Biochemist: The target is a DUF6314 domain-containing protein from Loktanella: MAETKWTQGRSRDDFLGDWVLTRRIEDRHAGQAGLFEGTAQFVADGDSGAIYDESGLLHIGSAAPLKAERRYLYDFSGGMITIRFADGRDFIQFNPASVHQAVHACDPDAYRAHHDFSRWPQWHAVWTVTGPRKDYTMRTMWQRR

The starting design is a 63-residue minibinder: MDKKITVTVEDEDTKEDKEVEITFRDDGTIAVKADNVNALVEVEYDGKKIKLQYDPNFVPLFQ

Here is the predicted structure of the unmutated complex.
């Protein structure tokens, strides 16, 4: 049996399809915790890209549940993962084999992320975000559906 | 019947105006649709003011 490894082309194909995710949010600015449960899908977009769509239900604090959805554009070319907003602006770029955090600076807000693919097909990301009106840690775990 | 509200806000990152769509569903949930918006959104529904901090990294955070 051949072992599948991270490579530029195969890395994209390994993401395609349907995922279940949970996300835990520690919102230190508002002093509250959140739990998001939902699904996501990667659909191929050219040779090296994928459209990421996520939807689910957020419970945060004691507020009414919030149904939310969002889209990102992924690109797997060049041995890197580049995540763009739906309008095409760059968000983050990182080496999937690196242990270093990726950084997105949007003064005065700072976004730091670490992605861990070591337990593939289970993978997770930890985001730490700080700014004048933001102070949160967000942990997301993806699993194959 | 679901009720949709569209709010125009200035995105704090790009300084461009962006539209945020909020749907108050019959089942008591709130559906939000906004791509890559970083702004505080205030909306009034059913006599209550709701404040949502939209964030490009994730769905809105209640304030």
């Amino acid at each position: 049996m051949a072992e599948t490894k991270w490579t530029q082309g195969r890395s994209r194909d390994d993401f395609l399809g349907d995922w279940v995710l949970t996300r835990r949010i520690e919102d230190r600015h508002a002093g509250q915790a959140g739990l998001f449960e939902g699904t996501a899908q990667f659909v191929a977009d050219g040779d090296s890209g994928a459209i990421y769509d996520e939807s689910g239900l957020l419970h945060i604090g004691s507020a009414a549940p919030l149904k939310a959805e969002r889209r990102y554009l992924y690109d797997f070319s060049g041995g890197m993962i580049t995540i763009r907003f739906a309008d095409g602006r760059d968000f983050i770029q990182f080496n999937p084999a690196s242990v270093h955090q990726a950084v997105h600076a949007c003064d005065p807000d700072a976004y730091r992320a670490h992605h861990d693919f070591s337990r593939w097909p289970q993978w997770h990301a930890v985001w730490t975000v700080t700014g004048p009106r933001k102070d949160y840690t967000m942990r997301t775990m993806w699993q194959r559906r | 019947m679901d009720k949709k509200i569209t709010v125009t806000v200035e995105d704090e990152d790009t300084k461009e105006d962006k539209e945020v769509e909020i749907t108050f569903r019959d089942d008591g949930t709130i559906a939000v649709k906004a791509d890559n918006v970083n702004a505080l959104v205030e909306v009034e529904y059913d006599g209550k003011k709701i404040k949502l901090q939209y964030d490009p990294n994730f769905v809105p955070l209640f304030q």

What does the site look like?

Structural biologist: It lies mostly on the target's strands, mixing nonpolar residues such as L57, I60 and L66, aromatics such as Y111 and Y136, and charges such as K67, D109, R133 and K134. Nothing here is measured: structures and binding effects alike are computed. The starting design has no reliable pose on the target.

Biochemist: So if I introduce N36G/N57D into the binder, does binding go down?

Structural biologist: Neither loop asparagine has a known partner. Yes, predicted binding drops. The substitutions add flexibility and a negative charge, but without a pose I can't assign a cause.

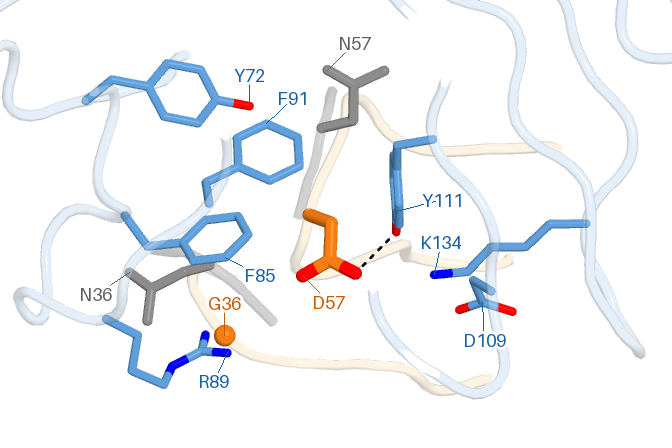
N36G/N57D near target Y72, F85 and Y111, with old side chains gray, new ones orange and target residues blue. These views use one predicted model apiece and draw its polar contacts as dashes; the text follows the consensus of the predictions, so the two can differ.

Biochemist: Is E12S/F58K, in a loop and the sixth strand, expected to enhance or reduce affinity?

Structural biologist: It is expected to reduce it. An acid and an aromatic ring go together, and no dependable contacts show which matters.

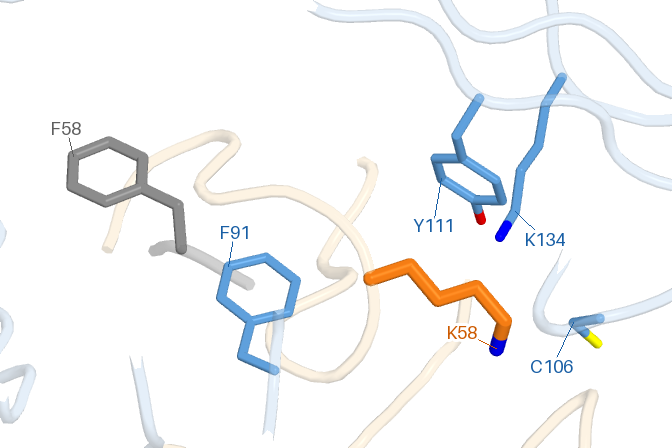
F58K near target F91, Y111 and K134, with the old binder laid onto the new pose.

Biochemist: Up, down or flat: how does K18Y/N38K, in the second strand and a loop, affect binding?

Structural biologist: Down, in the prediction. The binder's placement is uncertain before and after, so the reason stays open.

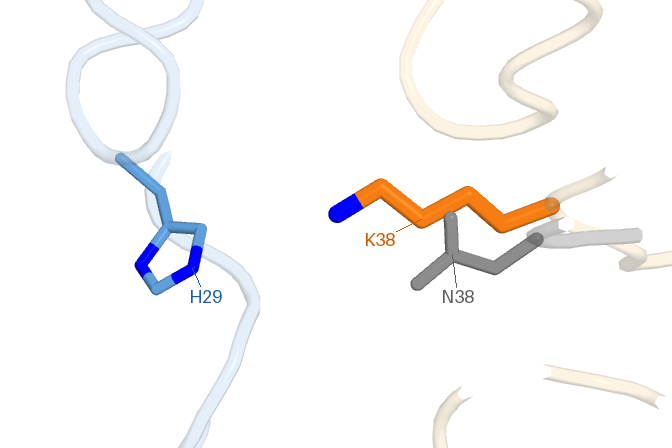
N38K near target H29, with the old binder laid onto the new pose.

Biochemist: How would you characterise the impact of A31K/Q53Y, in the third and fifth strands, on the bound state?

Structural biologist: Its predicted stability is about the same. The larger side chains bring no clear pose, and we keep the starting design.

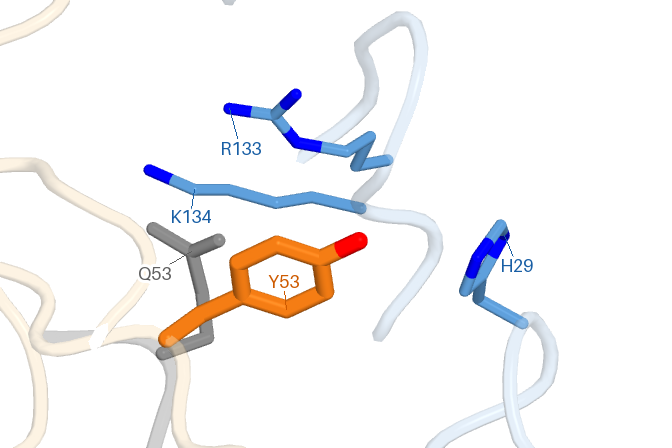
Q53Y near target H29, R133 and K134.

Biochemist: Predict the outcome of N36Q/N57D, back in the loops, on complex formation.

Structural biologist: It is predicted to be disfavoured. Sharing N57D with round one casts suspicion on the aspartate, but neither round isolates it or gives a trustworthy pose.

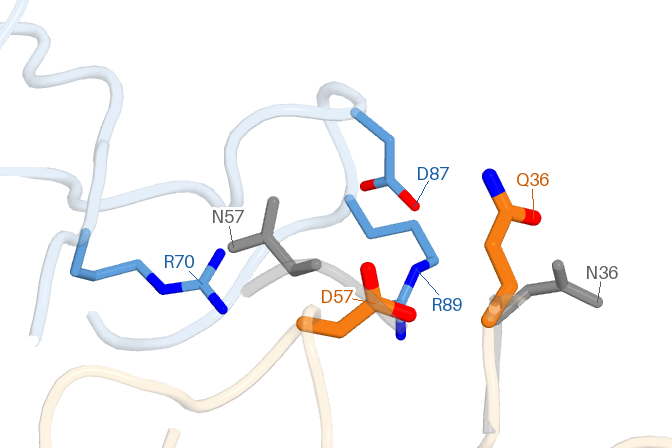
N36Q/N57D near target R70, D87 and R89, with the old binder laid onto the new pose.

Biochemist: If I introduce L40K/N57L, in the fourth strand and a loop, does binding go down?

Structural biologist: Yes, it is predicted to drop. One position gains a charge and the other turns nonpolar, with no settled interface to explain the result.

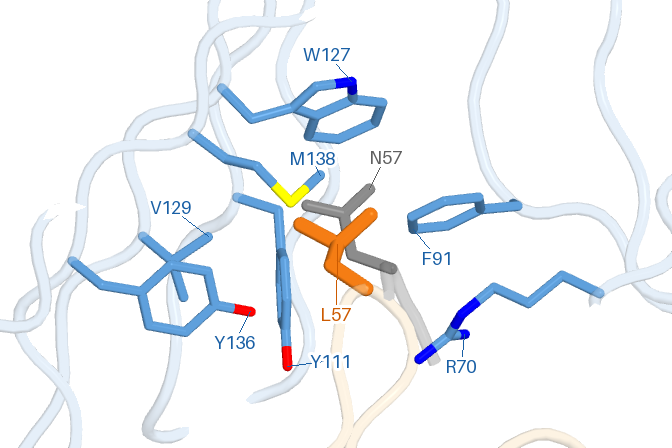
N57L near target R70, W127, Y136 and M138.

Biochemist: Is E12S/T29I expected to enhance or reduce affinity?

Structural biologist: Neither the loop's E12 nor the third strand's T29 has defined contacts beforehand. The pair is expected to be strongly enhancing, and this becomes the current lead. A clear pose appears, with binder I29 against target L57, P65 and K67, while S12 makes no lasting contact. Isoleucine keeps threonine's strand-friendly branching but lacks the hydroxyl, which plausibly suits that largely nonpolar patch. Still, the two substitutions aren't separated.

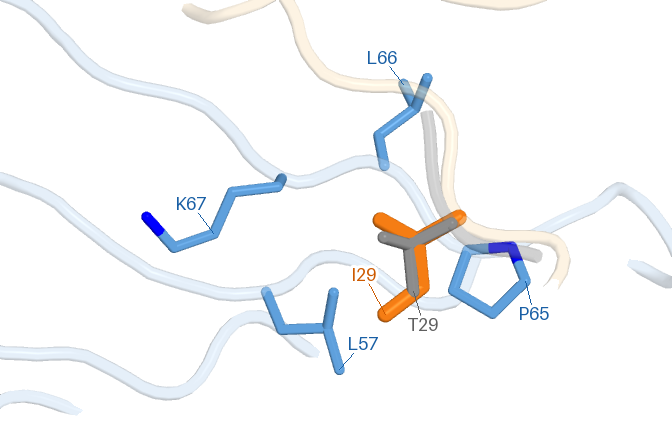
T29I near target L57, P65, L66 and K67.

Biochemist: Up, down or flat for S12E/A31E on that lead?

Structural biologist: S12 has no steady partner, and A31 only grazes target K67. Predicted binding goes up, and both are carried forward. The restored E12 forms a salt bridge with target R133, and E31 rests against K67. Binder Q53 gains a hydrogen bond to R133, though binder I29 and K33 lose their packing with target K67 and E69, respectively. Both acids probably suit their basic neighbours, and the serine is evidently dispensable here.

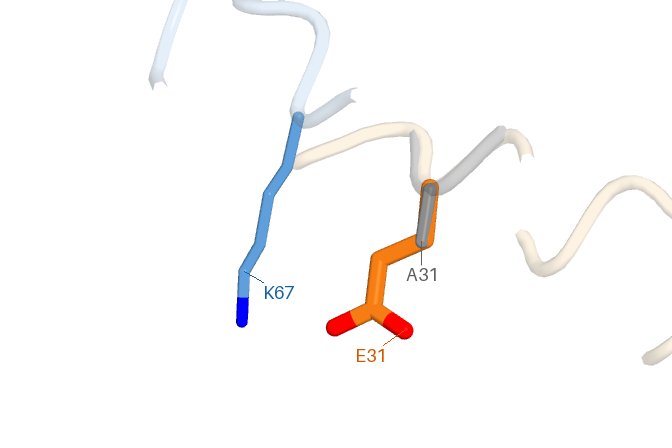
A31E beside target K67.

Biochemist: How would you characterise the impact of F62E on the bound state?

Structural biologist: F62, in a loop, lies against target I60, A63 and L66 and makes a backbone hydrogen bond to Q32. The modelled bound state is greatly destabilised, and the pose becomes uncertain again. A carboxylate is probably a poor replacement for a ring covering nonpolar surface, since it must shed water with little in return.

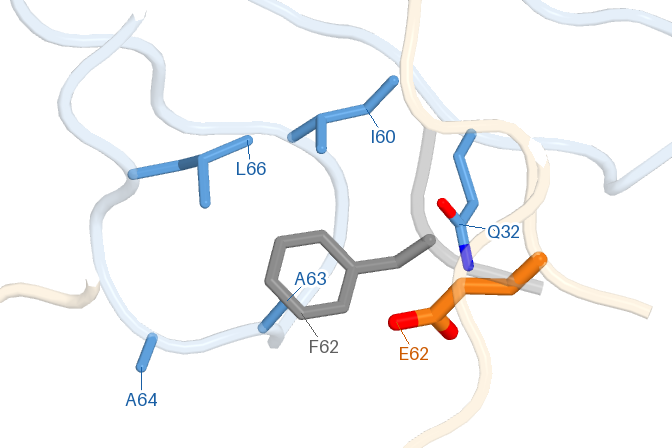
F62E near target Q32, I60, A63 and L66.

Biochemist: Predict the outcome of L40G/L61F on complex formation.

Structural biologist: L40 just brushes target R133, and L61, in the sixth strand, contacts target Y136. Formation is predicted to be strongly disfavoured. G40 has no steady partner, while F61 sits against target I60 and L66. Contacts rearrange elsewhere, and binder Q53 loses its bond to R133. Glycine may weaken the strand, or the ring may pull the interface out of line; this pair can't distinguish them.

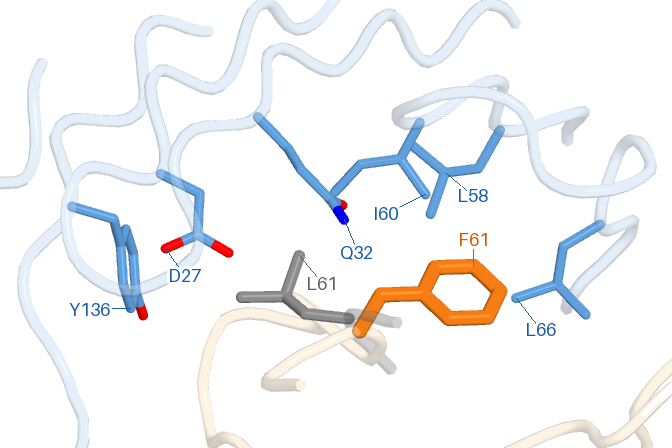
L61F near target I60, L66 and Y136.

Biochemist: If I introduce F58W, does binding go down?

Structural biologist: F58 touches target R23, I25 and M138, with a backbone hydrogen bond to R70. No, predicted binding holds about steady, and the current lead stays. W58 meets target I25, D27 and Y136, while binder N38 loses a hydrogen bond to target D109. This surface seems to accommodate either aromatic.

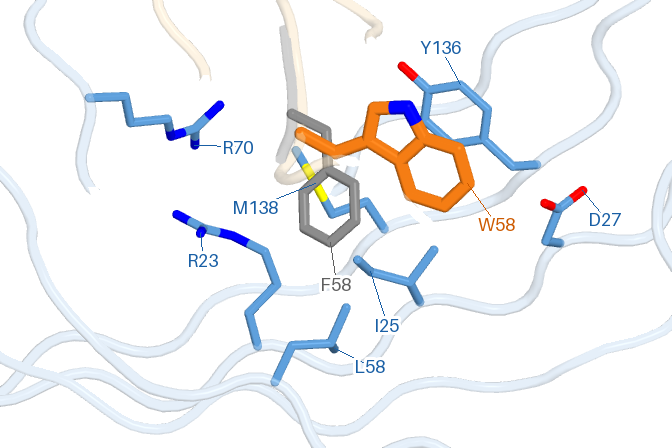
F58W near target R23, I25, D27, Y136 and M138.

Biochemist: Is N38Y expected to enhance or reduce affinity?

Structural biologist: N38 hydrogen-bonds from its loop to target D109 and K134. The substitution is expected to reduce affinity sharply. Tyrosine keeps a bond to D109 but only leans on K134. Binder V32 and V59 lose contact with target A68, although binder D13 gains a salt bridge to target R89. The bulkier residue may disturb how the strands sit.

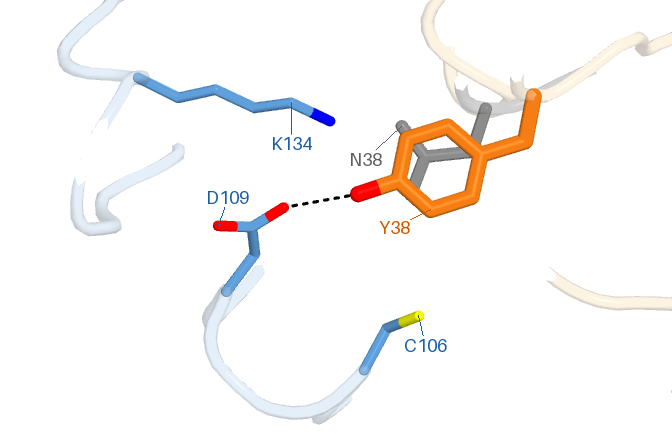
N38Y near target C106, D109 and K134.

Biochemist: Up, down or flat for G28S/E31W?

Structural biologist: Both are in the third strand, where G28 skims target A64 and P65 and E31 contacts target K67. Far down, by prediction. S28 grazes A64 and W31 still meets K67, but binder I29 loses target L57, and binder I30 loses both its packing with A64 and its backbone bond to P65. That end of the strand appears to peel away, and either substitution could be responsible.

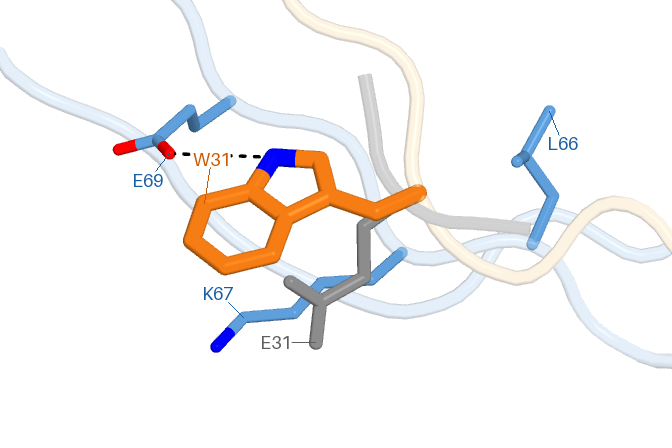
E31W near target L66, K67 and E69.

Biochemist: How does L40Y alone affect the bound state, given the leucine's light touch on target R133?

Structural biologist: The bound state is predicted to be greatly destabilised. Y40 packs against R133, but hydrogen bonds from binder Q53 to R133 and binder N38 to target D109 disappear. Extra packing by binder P56 and F58 doesn't compensate. The ring may crowd this polar region.

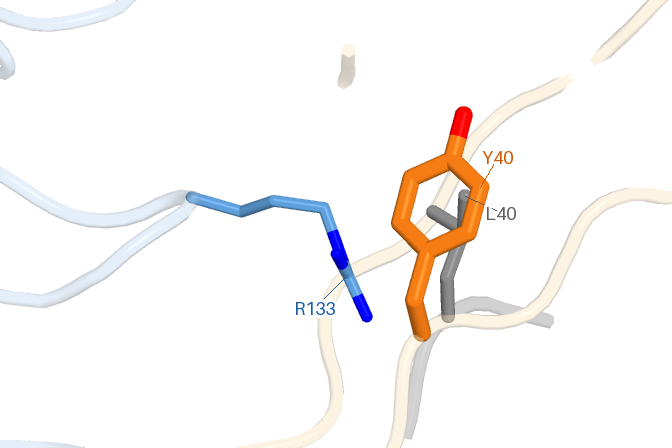
L40Y beside target R133.

Biochemist: Predict the outcome for complex formation of L40K, at that same leucine.

Structural biologist: It is predicted to be strongly disfavoured. K40 puts a positive charge near target R133, and the same two hydrogen bonds go. Repulsion can't explain the glycine and tyrosine variants, however. All three lose the bond between binder Q53 and R133, so leucine may support the local geometry.

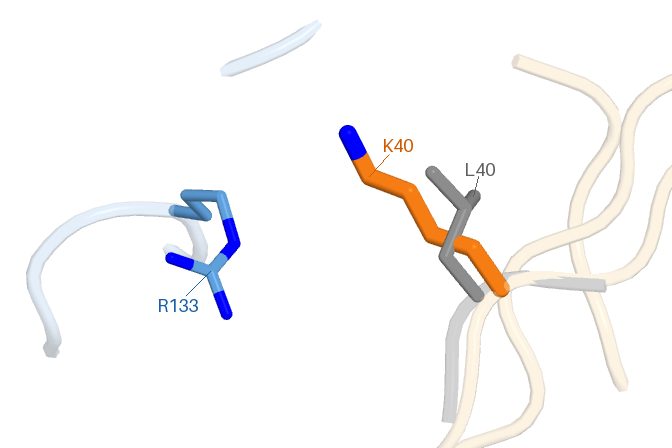
L40K beside target R133.

Biochemist: If I introduce E31L, replacing the glutamate against target K67, does binding go down?

Structural biologist: Yes, predicted binding drops steeply. Leucine still touches K67, but binder T14 and V59 lose target R89 and F36, respectively. Together with the tryptophan variant, this suggests that packing alone is insufficient. Glutamate's charge probably helps beside the lysine, even though no salt bridge is modelled.

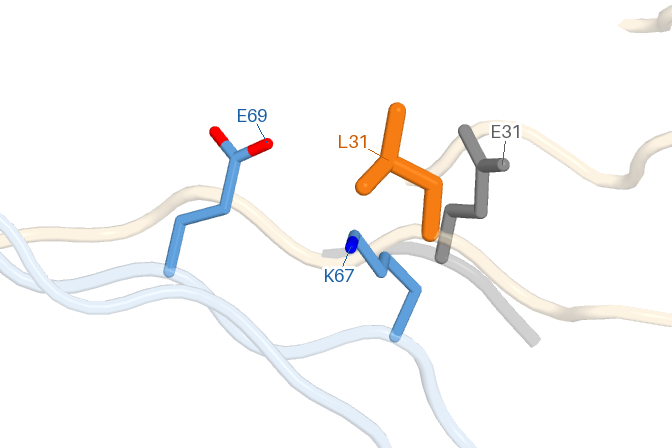
E31L near target K67 and E69.

Biochemist: Is D55Y/P56F expected to enhance or reduce affinity?

Structural biologist: D55, ending the fifth strand, forms a salt bridge with target K134 and hydrogen bonds with Y111 and Y136. P56, in the following loop, touches target F85 and has a backbone bond to Y72; both have one to target R70. The pair is expected to be strongly reducing, and the pose shifts. Y55 contacts target F91 and Y111 and bonds to H104, while F56 keeps its R70 bond and meets target Y72, F91 and W127. Aromatic packing apparently can't replace the aspartate's polar network, the proline's rigidity, or both.

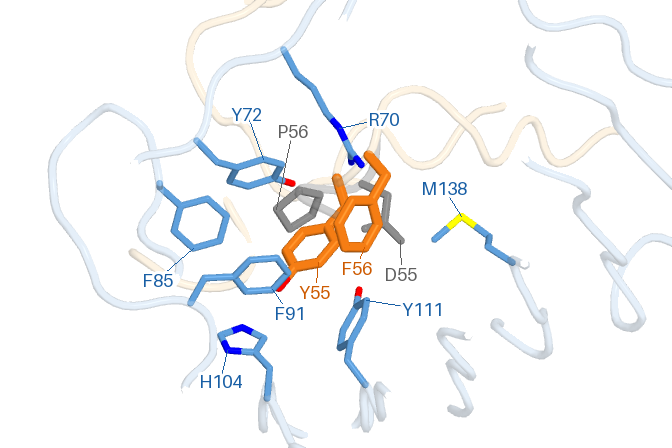
D55Y/P56F near target R70, Y72, F91, H104 and Y111.

Biochemist: Up, down or flat for P60Y?

Structural biologist: P60, in the sixth strand, rests on target L66. Up, in the prediction, making this the current lead. Y60 lies against target I60 instead. Binder K18 gains a salt bridge to target D87, A34 a backbone bond to target R70, and D35 packing with target R71. Binder D13 escapes the like charge of target D109, though binder N38 loses its bond to D109 and N57 its contact with target F91. Removing proline may let the strand relax, so the benefit needn't come from the ring alone.

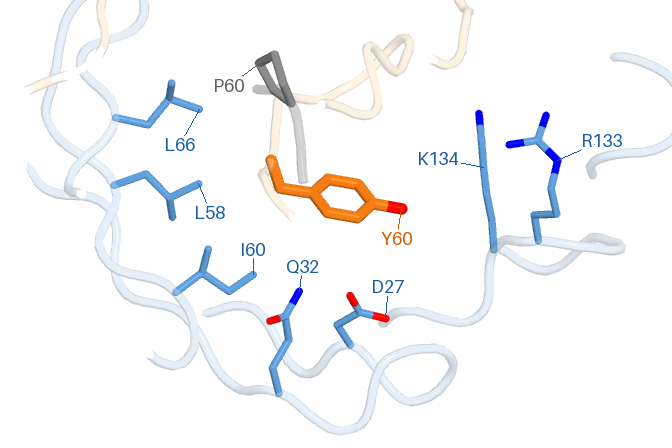
P60Y near target L58, I60 and L66.

Biochemist: Which design comes out best overall?

Structural biologist: The one carrying T29I/A31E/P60Y, with a confident interface and far better predicted binding than the start: MDKKITVTVEDEDTKEDKEVEITFRDDGIIEVKADNVNALVEVEYDGKKIKLQYDPNFVYLFQ

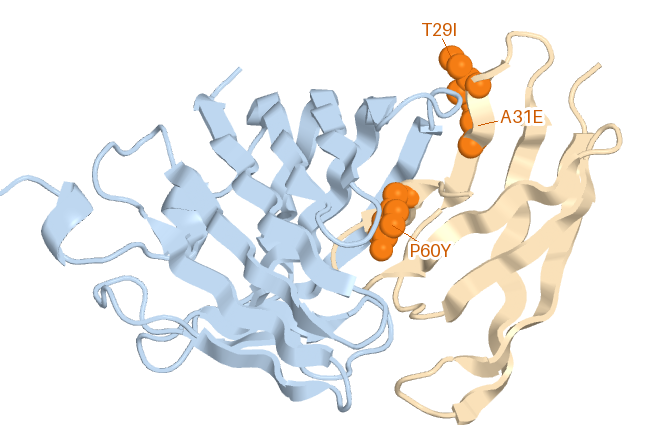
The final complex, with the target pale blue, the binder pale orange and the T29I/A31E/P60Y side chains as orange spheres.

Biochemist: What does this target want from a binder?

Structural biologist: The predictions favour strand pairing, with the backbone of binder I30, V32 and A34 bonded to target P65, K67 and E69. Along that strand they favour a branched nonpolar residue at 29 and an acid at 31. Nonpolar target surface around I25 and I60 suits aromatics at binder 58 and 60. The polar region suits binder D55 and N38 at target K134, and binder E12 and Q53 at target R133.

They also favour keeping binder P56, L40 and F62, although the last two show no steady target contact in the final model. They argue against an acid at 62, leucine at 31, tyrosine at 38, tyrosine or lysine at 40, and paired aromatics at 55 and 56. Added bulk seems to help little when it disturbs the strand pairing or the polar network.